Researcher: The target is the SET domain of the Arabidopsis thaliana histone-lysine N-methyltransferase ATXR7: KHLRFQQSKIHDWGLVALEPIEAEDFVIEYVGELIRSSISEIRERQYEKMGIGSSYLFRLDDGYVLDATKRGGIARFINHSCEPNCYTKIISVEGKKKIFIYAKRHIDAGEEISYNYK

The starting nanobody, numbered sequentially: EVQLVESGGGLVQPGGSLRLSCAASGFTFSYSAMSWVRQAPGKGLEWVATILNDGSYIDYVDSVKGRFTISRDNAKKSLYLQMNSLRAEDTAVYYCAKLSGGGMKFDSRGQGTLVTVSS

Here is the predicted structure of the unmutated complex.
């Protein structure tokens, strides 16, 4: 699906849909590097020292984390909402976990996309 | 502390070109996605373009596609905007912005550089 940056009603800036997205349609993959939790703790401290200002660390189950800081796409800029129009789905592909974002309901063109970070 | 200094603005005729620069310091530039945003007189902020830290994703607002080119030099900690075929509606103060957080935050920007497109 085609997304772009725009000024957000939720936070400073976010991603908006450029075309309608139907409920349960695939929106975008949350791309990142799959790492162990112990490595993520080290990286989080490094990122703070580097002045990145935030971490793009998405916790998975069983001691894994997806790190989108160095190798990631624009999905990392999707804002949080407690009443989101998207949700995340974790799927194993060739033995590696990946995070996919799907529409929870119909999303109009121009509507900002969001998911619950919890 | 994060510092961003924009330069390269000026007065230019319609159809002309300008190259904007942004010098960055106080953070690891090569791990930060960067944007150009602009504010026309009496208007709110408008997103112009974004480039990811490694250049693997670039996108523009529709009104500038094909005319503007965003680029970066991570070794020089610099962000650029090549603006060609300038139009009166491109008149604005241009800011470079560091993206941070789960959403994009604009509170890390410079003082801006004024671009005026007029006959």
């Amino acid at each position: 699906k085609h997304l772009r940056f725009q000024q957000s009603k939720i936070h400073d800036w976010g991603l908006v849909a450029l075309e309608p997205i139907e409920a349960e349609d695939f929106v975008i993959e949350y791309v990142g590097e799959l790492i162990r939790s112990s490595i993520s703790e080290i990286r989080e401290r490094q990122y703070e020292k580097m002045g990145i200002g935030s971490s793009y660390l998405f916790r998975l189950d069983d001691g894994y984390v997806l790190d989108a800081t160095k190798r990631g796409g624009i999905a990392r800029f999707i804002n949080h909402s407690c009443e989101p129009n998207c949700y995340t789905k974790i799927i194993s592909v060739e033995g590696k976990k990946k995070i996919f974002i799907y529409a929870k309901r119909h999303i109009d063109a121009g509507e900002e996309i969001s998911y619950n970070y919890k | 502390e994060v510092q961003l200094v924009e330069s390269g603005g000026g007065l230019v005729q319609p159809g002309g070109s300008l190259r904007l620069s942004c010098a960055a310091s106080g953070f690891t530039f090569s791990y930060s996605a960067m944007s150009w945003v602009r504010q026309a007189p009496g208007k709110g902020l408008e997103w112009v373009a974004t480039i990811l830290n490694d250049g693997s994703y670039i996108d523009y607002v529709d009104s500038v596609k094909g005319r503007f080119t965003i680029s970066r030099d991570n070794a020089k900690k610099s962000l650029y905007l090549q603006m060609n075929s300038l139009r009166a509606e491109d008149t604005a103060v241009y800011y470079c912005a560091k993206l941070s957080g789960g959403g994009m935050k604009f509170d890390s920007r410079g003082q801006g550089t004024l671009v005026t497109v007029s006959s």

Modeller: All structures here are modelled, and the binding outcomes are predicted from them, not measured.

Researcher: The first trial is M104I, in CDR3. The binder's Met104 lies against the target's Phe5 and Trp13 and shares a backbone hydrogen bond with Trp13. Does the mutation affect binding at all?

Modeller: Not really; it is predicted to be neutral, so the starting design remains the template. Ile104 keeps only the packing against Trp13, suggesting that methionine's other contacts are dispensable.

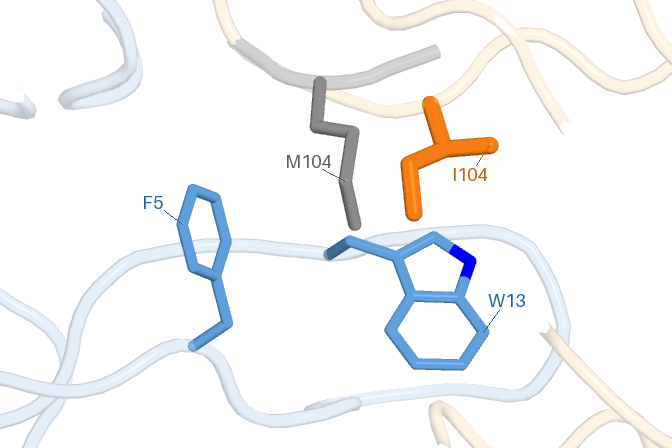
M104I beside the target's Phe5 and Trp13, with the old side chain gray, the new one orange and target residues blue. The close-ups each come from a single predicted structure, whose polar contacts are dashed; some don't hold up in repeat predictions, and the text doesn't count them.

Researcher: The binder's Tyr31 touches the target's Tyr47, Met50, Ile52 and Lys70, its Thr50 meets Phe5, and its Gly101 backbone hydrogen-bonds to Tyr56. How would you characterise Y31W/T50V/G101T?

Modeller: Predicted binding is impaired. The variant has no reliable pose, and no single mutation can be blamed.

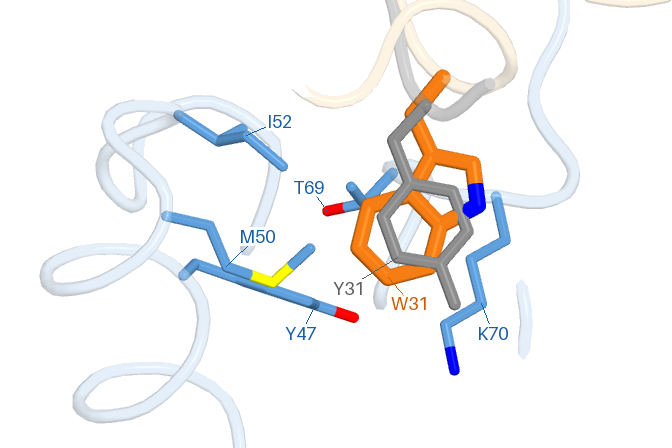
Y31W with the target's Tyr47, Met50, Ile52 and Lys70.

Researcher: Leu52, in CDR2, rests on the target's Gly73, Ile74 and Phe77. Is L52Y favourable or unfavourable?

Modeller: Strongly unfavourable in the prediction. Its contacts are uncertain, but tyrosine may be too bulky or polar for this helical patch.

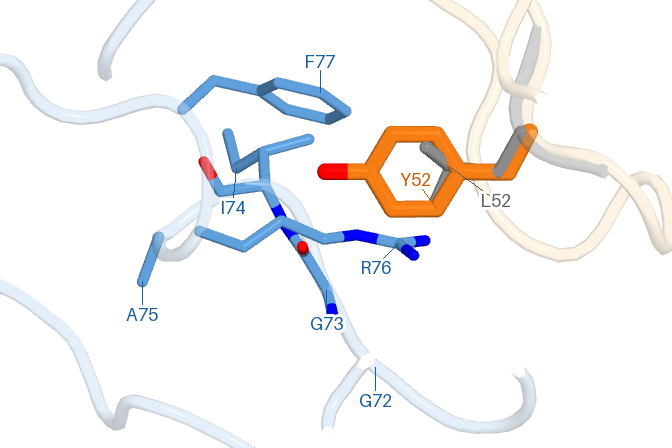
L52Y laid onto the template's pose, near the target's Gly73, Ile74 and Phe77.

Researcher: Lys105, in CDR3, only grazes the target's Asp12. Is K105R likely to reinforce the interaction?

Modeller: No, it is expected to stay as it is. Arg105 lies against the target's His11, but exchanging positive side chains here apparently matters little.

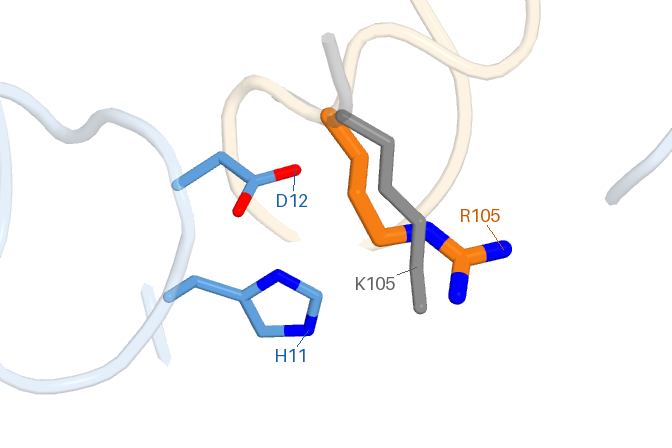
K105R with the target's His11 and Asp12.

Researcher: In CDR3, Leu99 contacts the target's Phe5 and Phe77, Gly102 skims residues 76 to 79 and Tyr117, and Phe106 brushes Asp12 and Trp13. Would L99F/G102Y/F106V help engagement?

Modeller: No, it is predicted to hinder it. The larger side chains at 99 and 102 might crowd the loop, but no dependable structure confirms that.

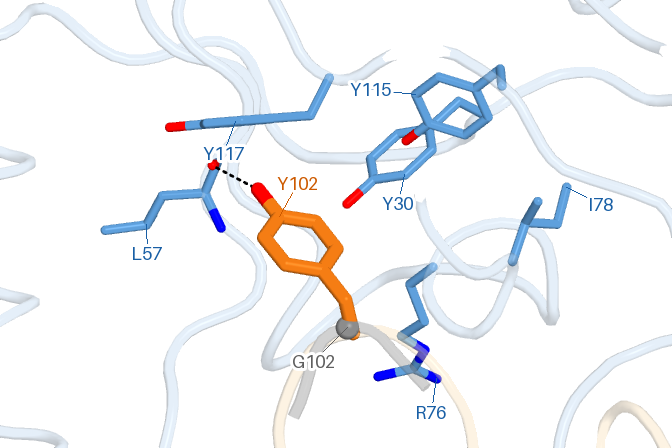
G102Y with the target's Arg76, Ile78 and Tyr117.

Researcher: Y31P/G103Y/M104L changes the binder's Tyr31 and Met104 again, plus Gly103, which lightly touches the target's Trp13, Phe77, Asn79 and Tyr117. Is it a gain-of-binding variant?

Modeller: No, it loses predicted binding. The complex is too uncertain to show why.

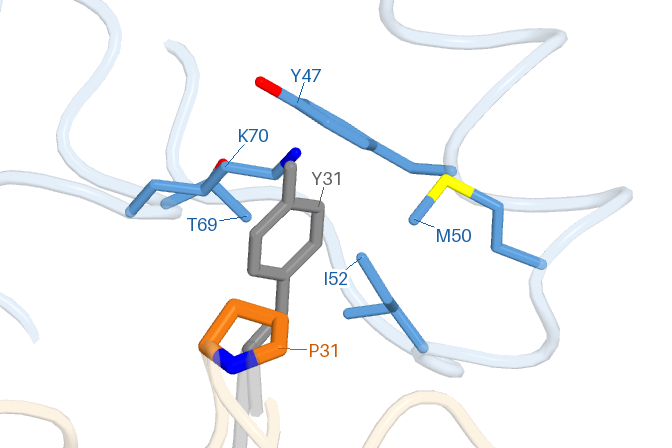
Y31P with the target's Tyr47, Met50, Ile52 and Lys70.

Researcher: Tyr57, in CDR2, covers the target's Phe5 and Ile74. Does Y57K do anything to binding?

Modeller: Yes, it weakens computed binding. No trustworthy pose emerges, but a charged lysine is probably a poor substitute for a ring against two hydrophobic residues.

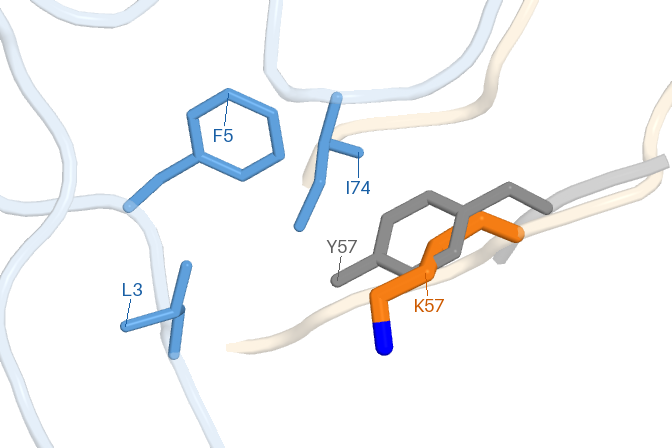
Y57K with the target's Leu3, Phe5 and Ile74.

Researcher: L99G/G102P/M104L replaces two binder side chains that meet the target's Phe5, along with the loosely engaged Gly102. What is the outcome?

Modeller: Impaired binding is predicted, with no clear placement. Losing Leu99's hydrophobic packing could contribute, though this trial does not isolate it.

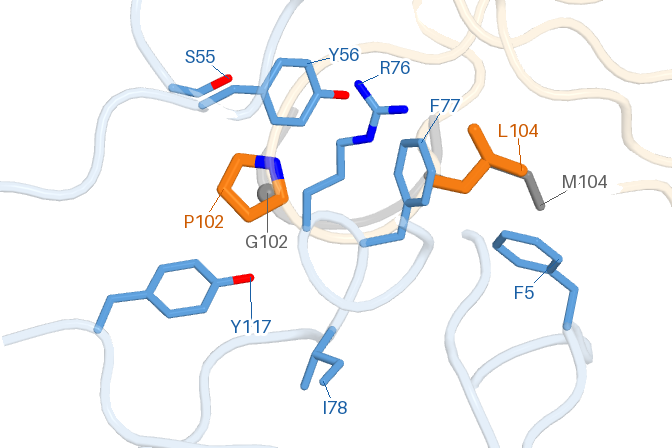
G102P/M104L with the target's Phe5, Ser55, Phe77 and Tyr117.

Researcher: The binder's Gly101 uses its backbone to bond with the target's Tyr56. Is G101D favourable?

Modeller: It is computed to be unfavourable. The new contacts are unclear; aspartate's charge may be hard to accommodate, even with the target's Arg76 nearby.

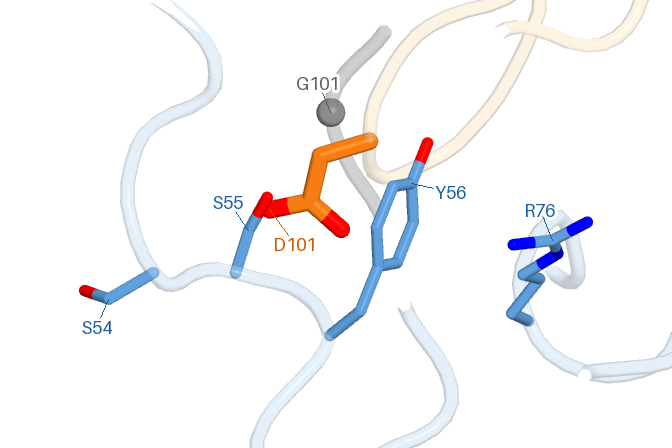
G101D with the target's Ser55, Tyr56 and Arg76.

Researcher: G101P/G102P/M104G alters that same glycine and its neighbour, and removes the methionine lying on the target's Phe5 and Trp13. Is the interaction likely to be reinforced?

Modeller: Yes, reinforcement is predicted, and this becomes the template. Pro101 sits against the target's Tyr56, Arg76 and Phe77, its backbone hydrogen-bonding to Ser55, while Pro102 meets Ser55 and Tyr117. The binder's Gly103 backbone now bonds to the target's Arg76 and Tyr117, and that of Gly104 to Trp13, Phe77 and Asn79. In CDR1, Thr28 loses its hold on the target's Met50. The prolines plausibly stiffen the loop while the glycines let its backbone approach closely.

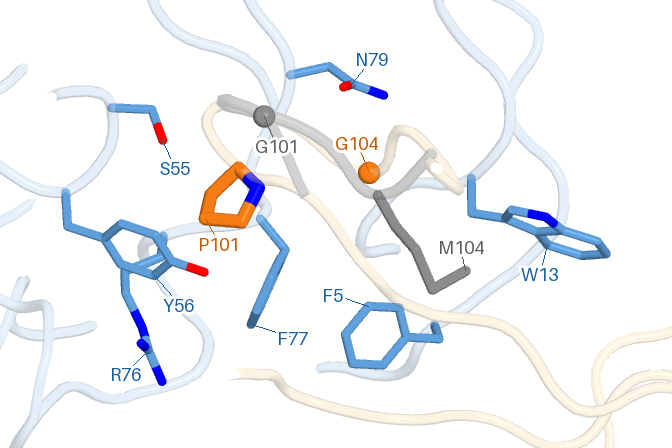
G101P/M104G with the target's Trp13, Ser55, Tyr56, Phe77 and Asn79.

Researcher: The binder's Tyr31 now touches the target's Met50, Ile52, Thr69 and Lys70. Its Leu52 holds the helical patch, and its Phe106 meets Trp13, with a backbone bond to Asp12. Would Y31I/L52W/F106V help?

Modeller: No, it is expected to hinder engagement severely. Ile31 reaches only the target's Ile52, and Trp52 trades Phe77 for Gly72, while Val106 keeps the same partners. The binder's Thr50 also loses Phe5, and both prolines lose Ser55. Excess bulk at 52 would fit the L52Y result, but the mutations are not separated here.

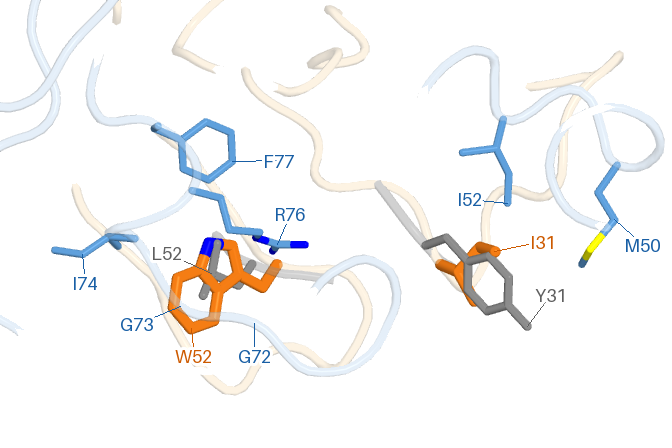
Y31I/L52W with the target's Met50, Ile52, Ile74 and Phe77.

Researcher: Y31L/D54R/G103S replaces that tyrosine, a CDR2 aspartate grazing the target's Lys70, and the glycine bonded to Arg76 and Tyr117. Does it gain binding?

Modeller: No, modelled binding drops. Leu31 retains only the target's Ile52, Arg54 approaches the similarly charged Arg71, and Ser103 loses both backbone bonds. The binder's Pro101 also leaves Arg76 and Phe77. Any of these could contribute.

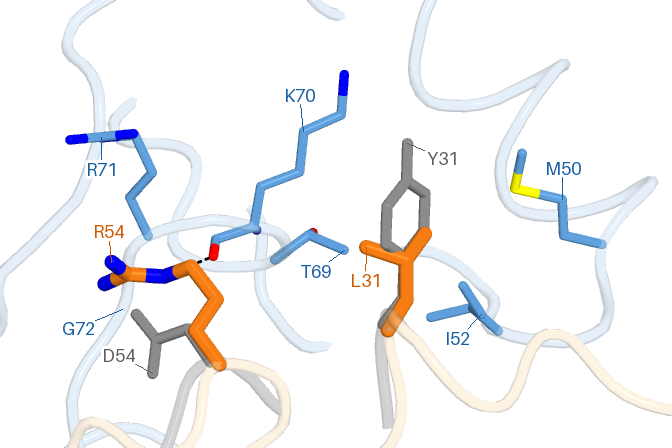
Y31L/D54R with the target's Ile52, Lys70 and Arg71.

Researcher: Asp59, in CDR2, forms a salt bridge with the target's Arg4. Does D59W change binding?

Modeller: Yes, it is predicted to weaken it. Trp59 lies against the target's Arg4 and Phe5, which apparently cannot replace the charge pair. The binder's Pro101 also trades its packing on Arg76 and Phe77 for Ser55.

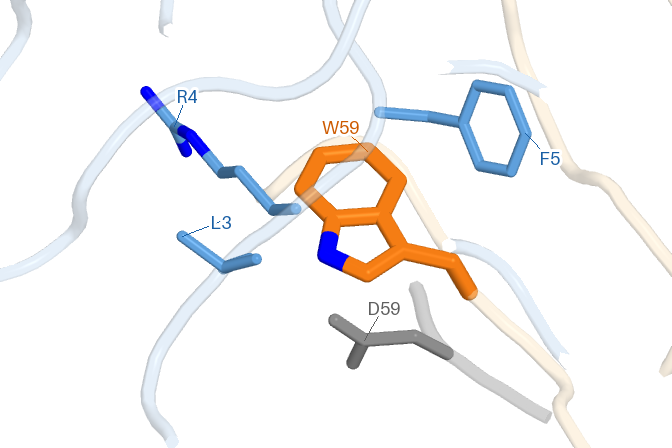
D59W with the target's Leu3, Arg4 and Phe5.

Researcher: P101G removes the ring nestled against the target's Tyr56, Arg76 and Phe77. How would you characterise this reversion?

Modeller: It impairs predicted binding. Gly101 bonds to the target's Tyr56 instead of Ser55, and Pro102 loses Ser55 too, although the binder's Thr28 regains its bond to Met50. This isolates a contribution from Pro101, probably through packing and loop shape.

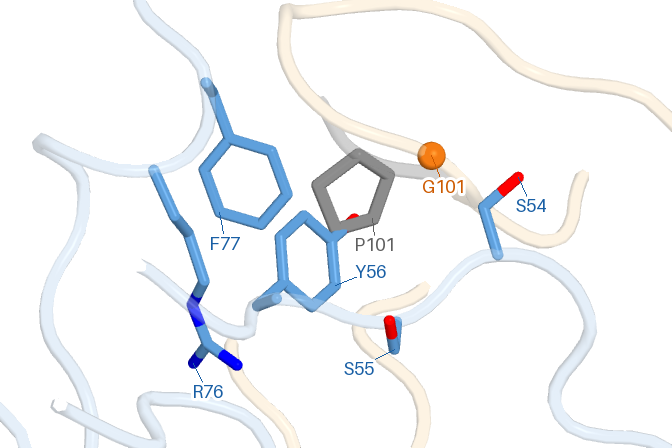
P101G with the target's Ser55, Tyr56, Arg76 and Phe77.

Researcher: Asn53, in CDR2, hydrogen-bonds to the backbone of the target's Lys70. Is N53E favourable or unfavourable?

Modeller: Highly favourable by prediction, and it becomes the template. Glu53 exchanges that bond for a salt bridge with the target's Arg76. Its negative charge and longer reach seem well matched to the arginine.

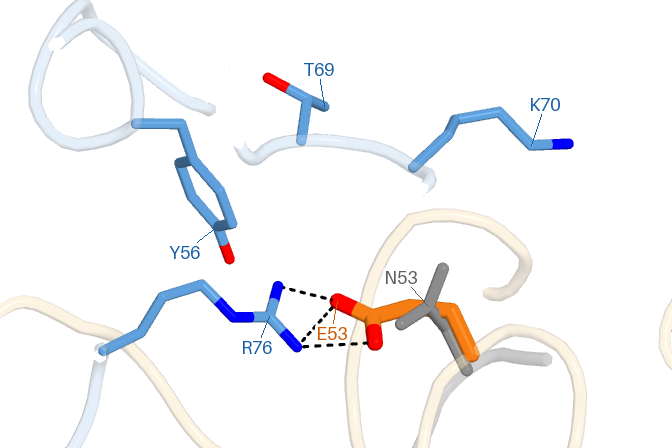
N53E with the target's Lys70 and Arg76.

Researcher: L52Y/D59Y/G104M replaces the leucine on the target's helical patch, the aspartate paired with Arg4, and the glycine bonded to Trp13, Phe77 and Asn79. Is reinforcement likely?

Modeller: No, the computed interaction is badly undermined. No convincing pose is available, but L52Y alone is damaging in the starting design, and losing the Asp59 salt bridge may add to that.

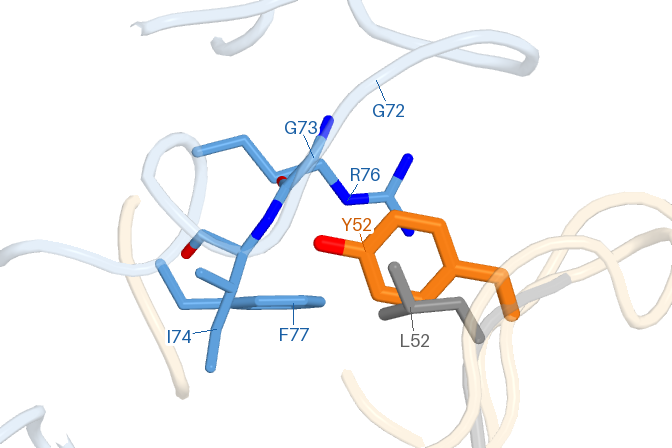
L52Y with the target's Gly73, Ile74 and Phe77.

Researcher: G104A/K105R/F106G changes the same glycine, the lysine skirting the target's His11 and Asp12, and the phenylalanine now against Phe5 and Trp13. Would you expect it to help?

Modeller: No, predicted engagement falls sharply, and the pose shifts. Ala104 bonds instead to the target's His11 and touches Gly53 and Ser54, while Arg105 and Gly106 scarcely reach Asp12. The binder's Asp107 also nears Asp12, where they may repel. Lost backbone bonds and aromatic packing are both plausible causes.

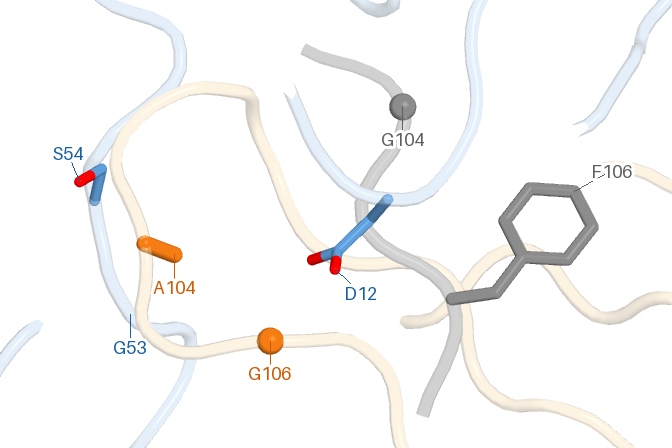
G104A/F106G with the target's Asp12, Gly53 and Ser54, the old binder laid onto the new pose.

Researcher: Which design is best overall?

Modeller: The N53E/G101P/G102P/M104G variant, predicted to bind far better than the start, with a confidently modelled interface: EVQLVESGGGLVQPGGSLRLSCAASGFTFSYSAMSWVRQAPGKGLEWVATILEDGSYIDYVDSVKGRFTISRDNAKKSLYLQMNSLRAEDTAVYYCAKLSPPGGKFDSRGQGTLVTVSS

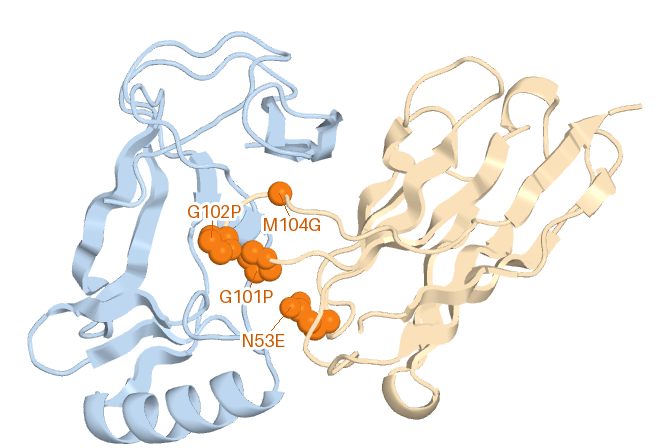
The final complex, with the target pale blue, the binder pale orange and side chains that differ from the start as orange spheres.

Researcher: What does this target want from a binder?

Modeller: The predictions favour hydrophobic cover for the target's Phe5, Trp13, Ile74 and Phe77, supplied by the binder's Leu52, Tyr57, Leu99 and Phe106 and framework residues Val37, Leu45 and Trp47. They also favour acidic partners for the target's arginines: Glu53 for Arg76, and Asp59 with Asp62 for Arg4. In CDR3, the preferred motif is Pro101, Pro102, Gly103 and Gly104, which combines compact packing with backbone hydrogen bonds, though only Pro101's benefit is isolated. The binder's Tyr31 looks worth keeping for its broad contact around the target's Met50, but it only ever changes alongside other positions.

The predictions disfavour large aromatics at binder position 52, lysine at 57, aspartate at 101 and giving up the acid at 59. Combined mutations also caution against adding side chains at 103 and 104 once the prolines are in place.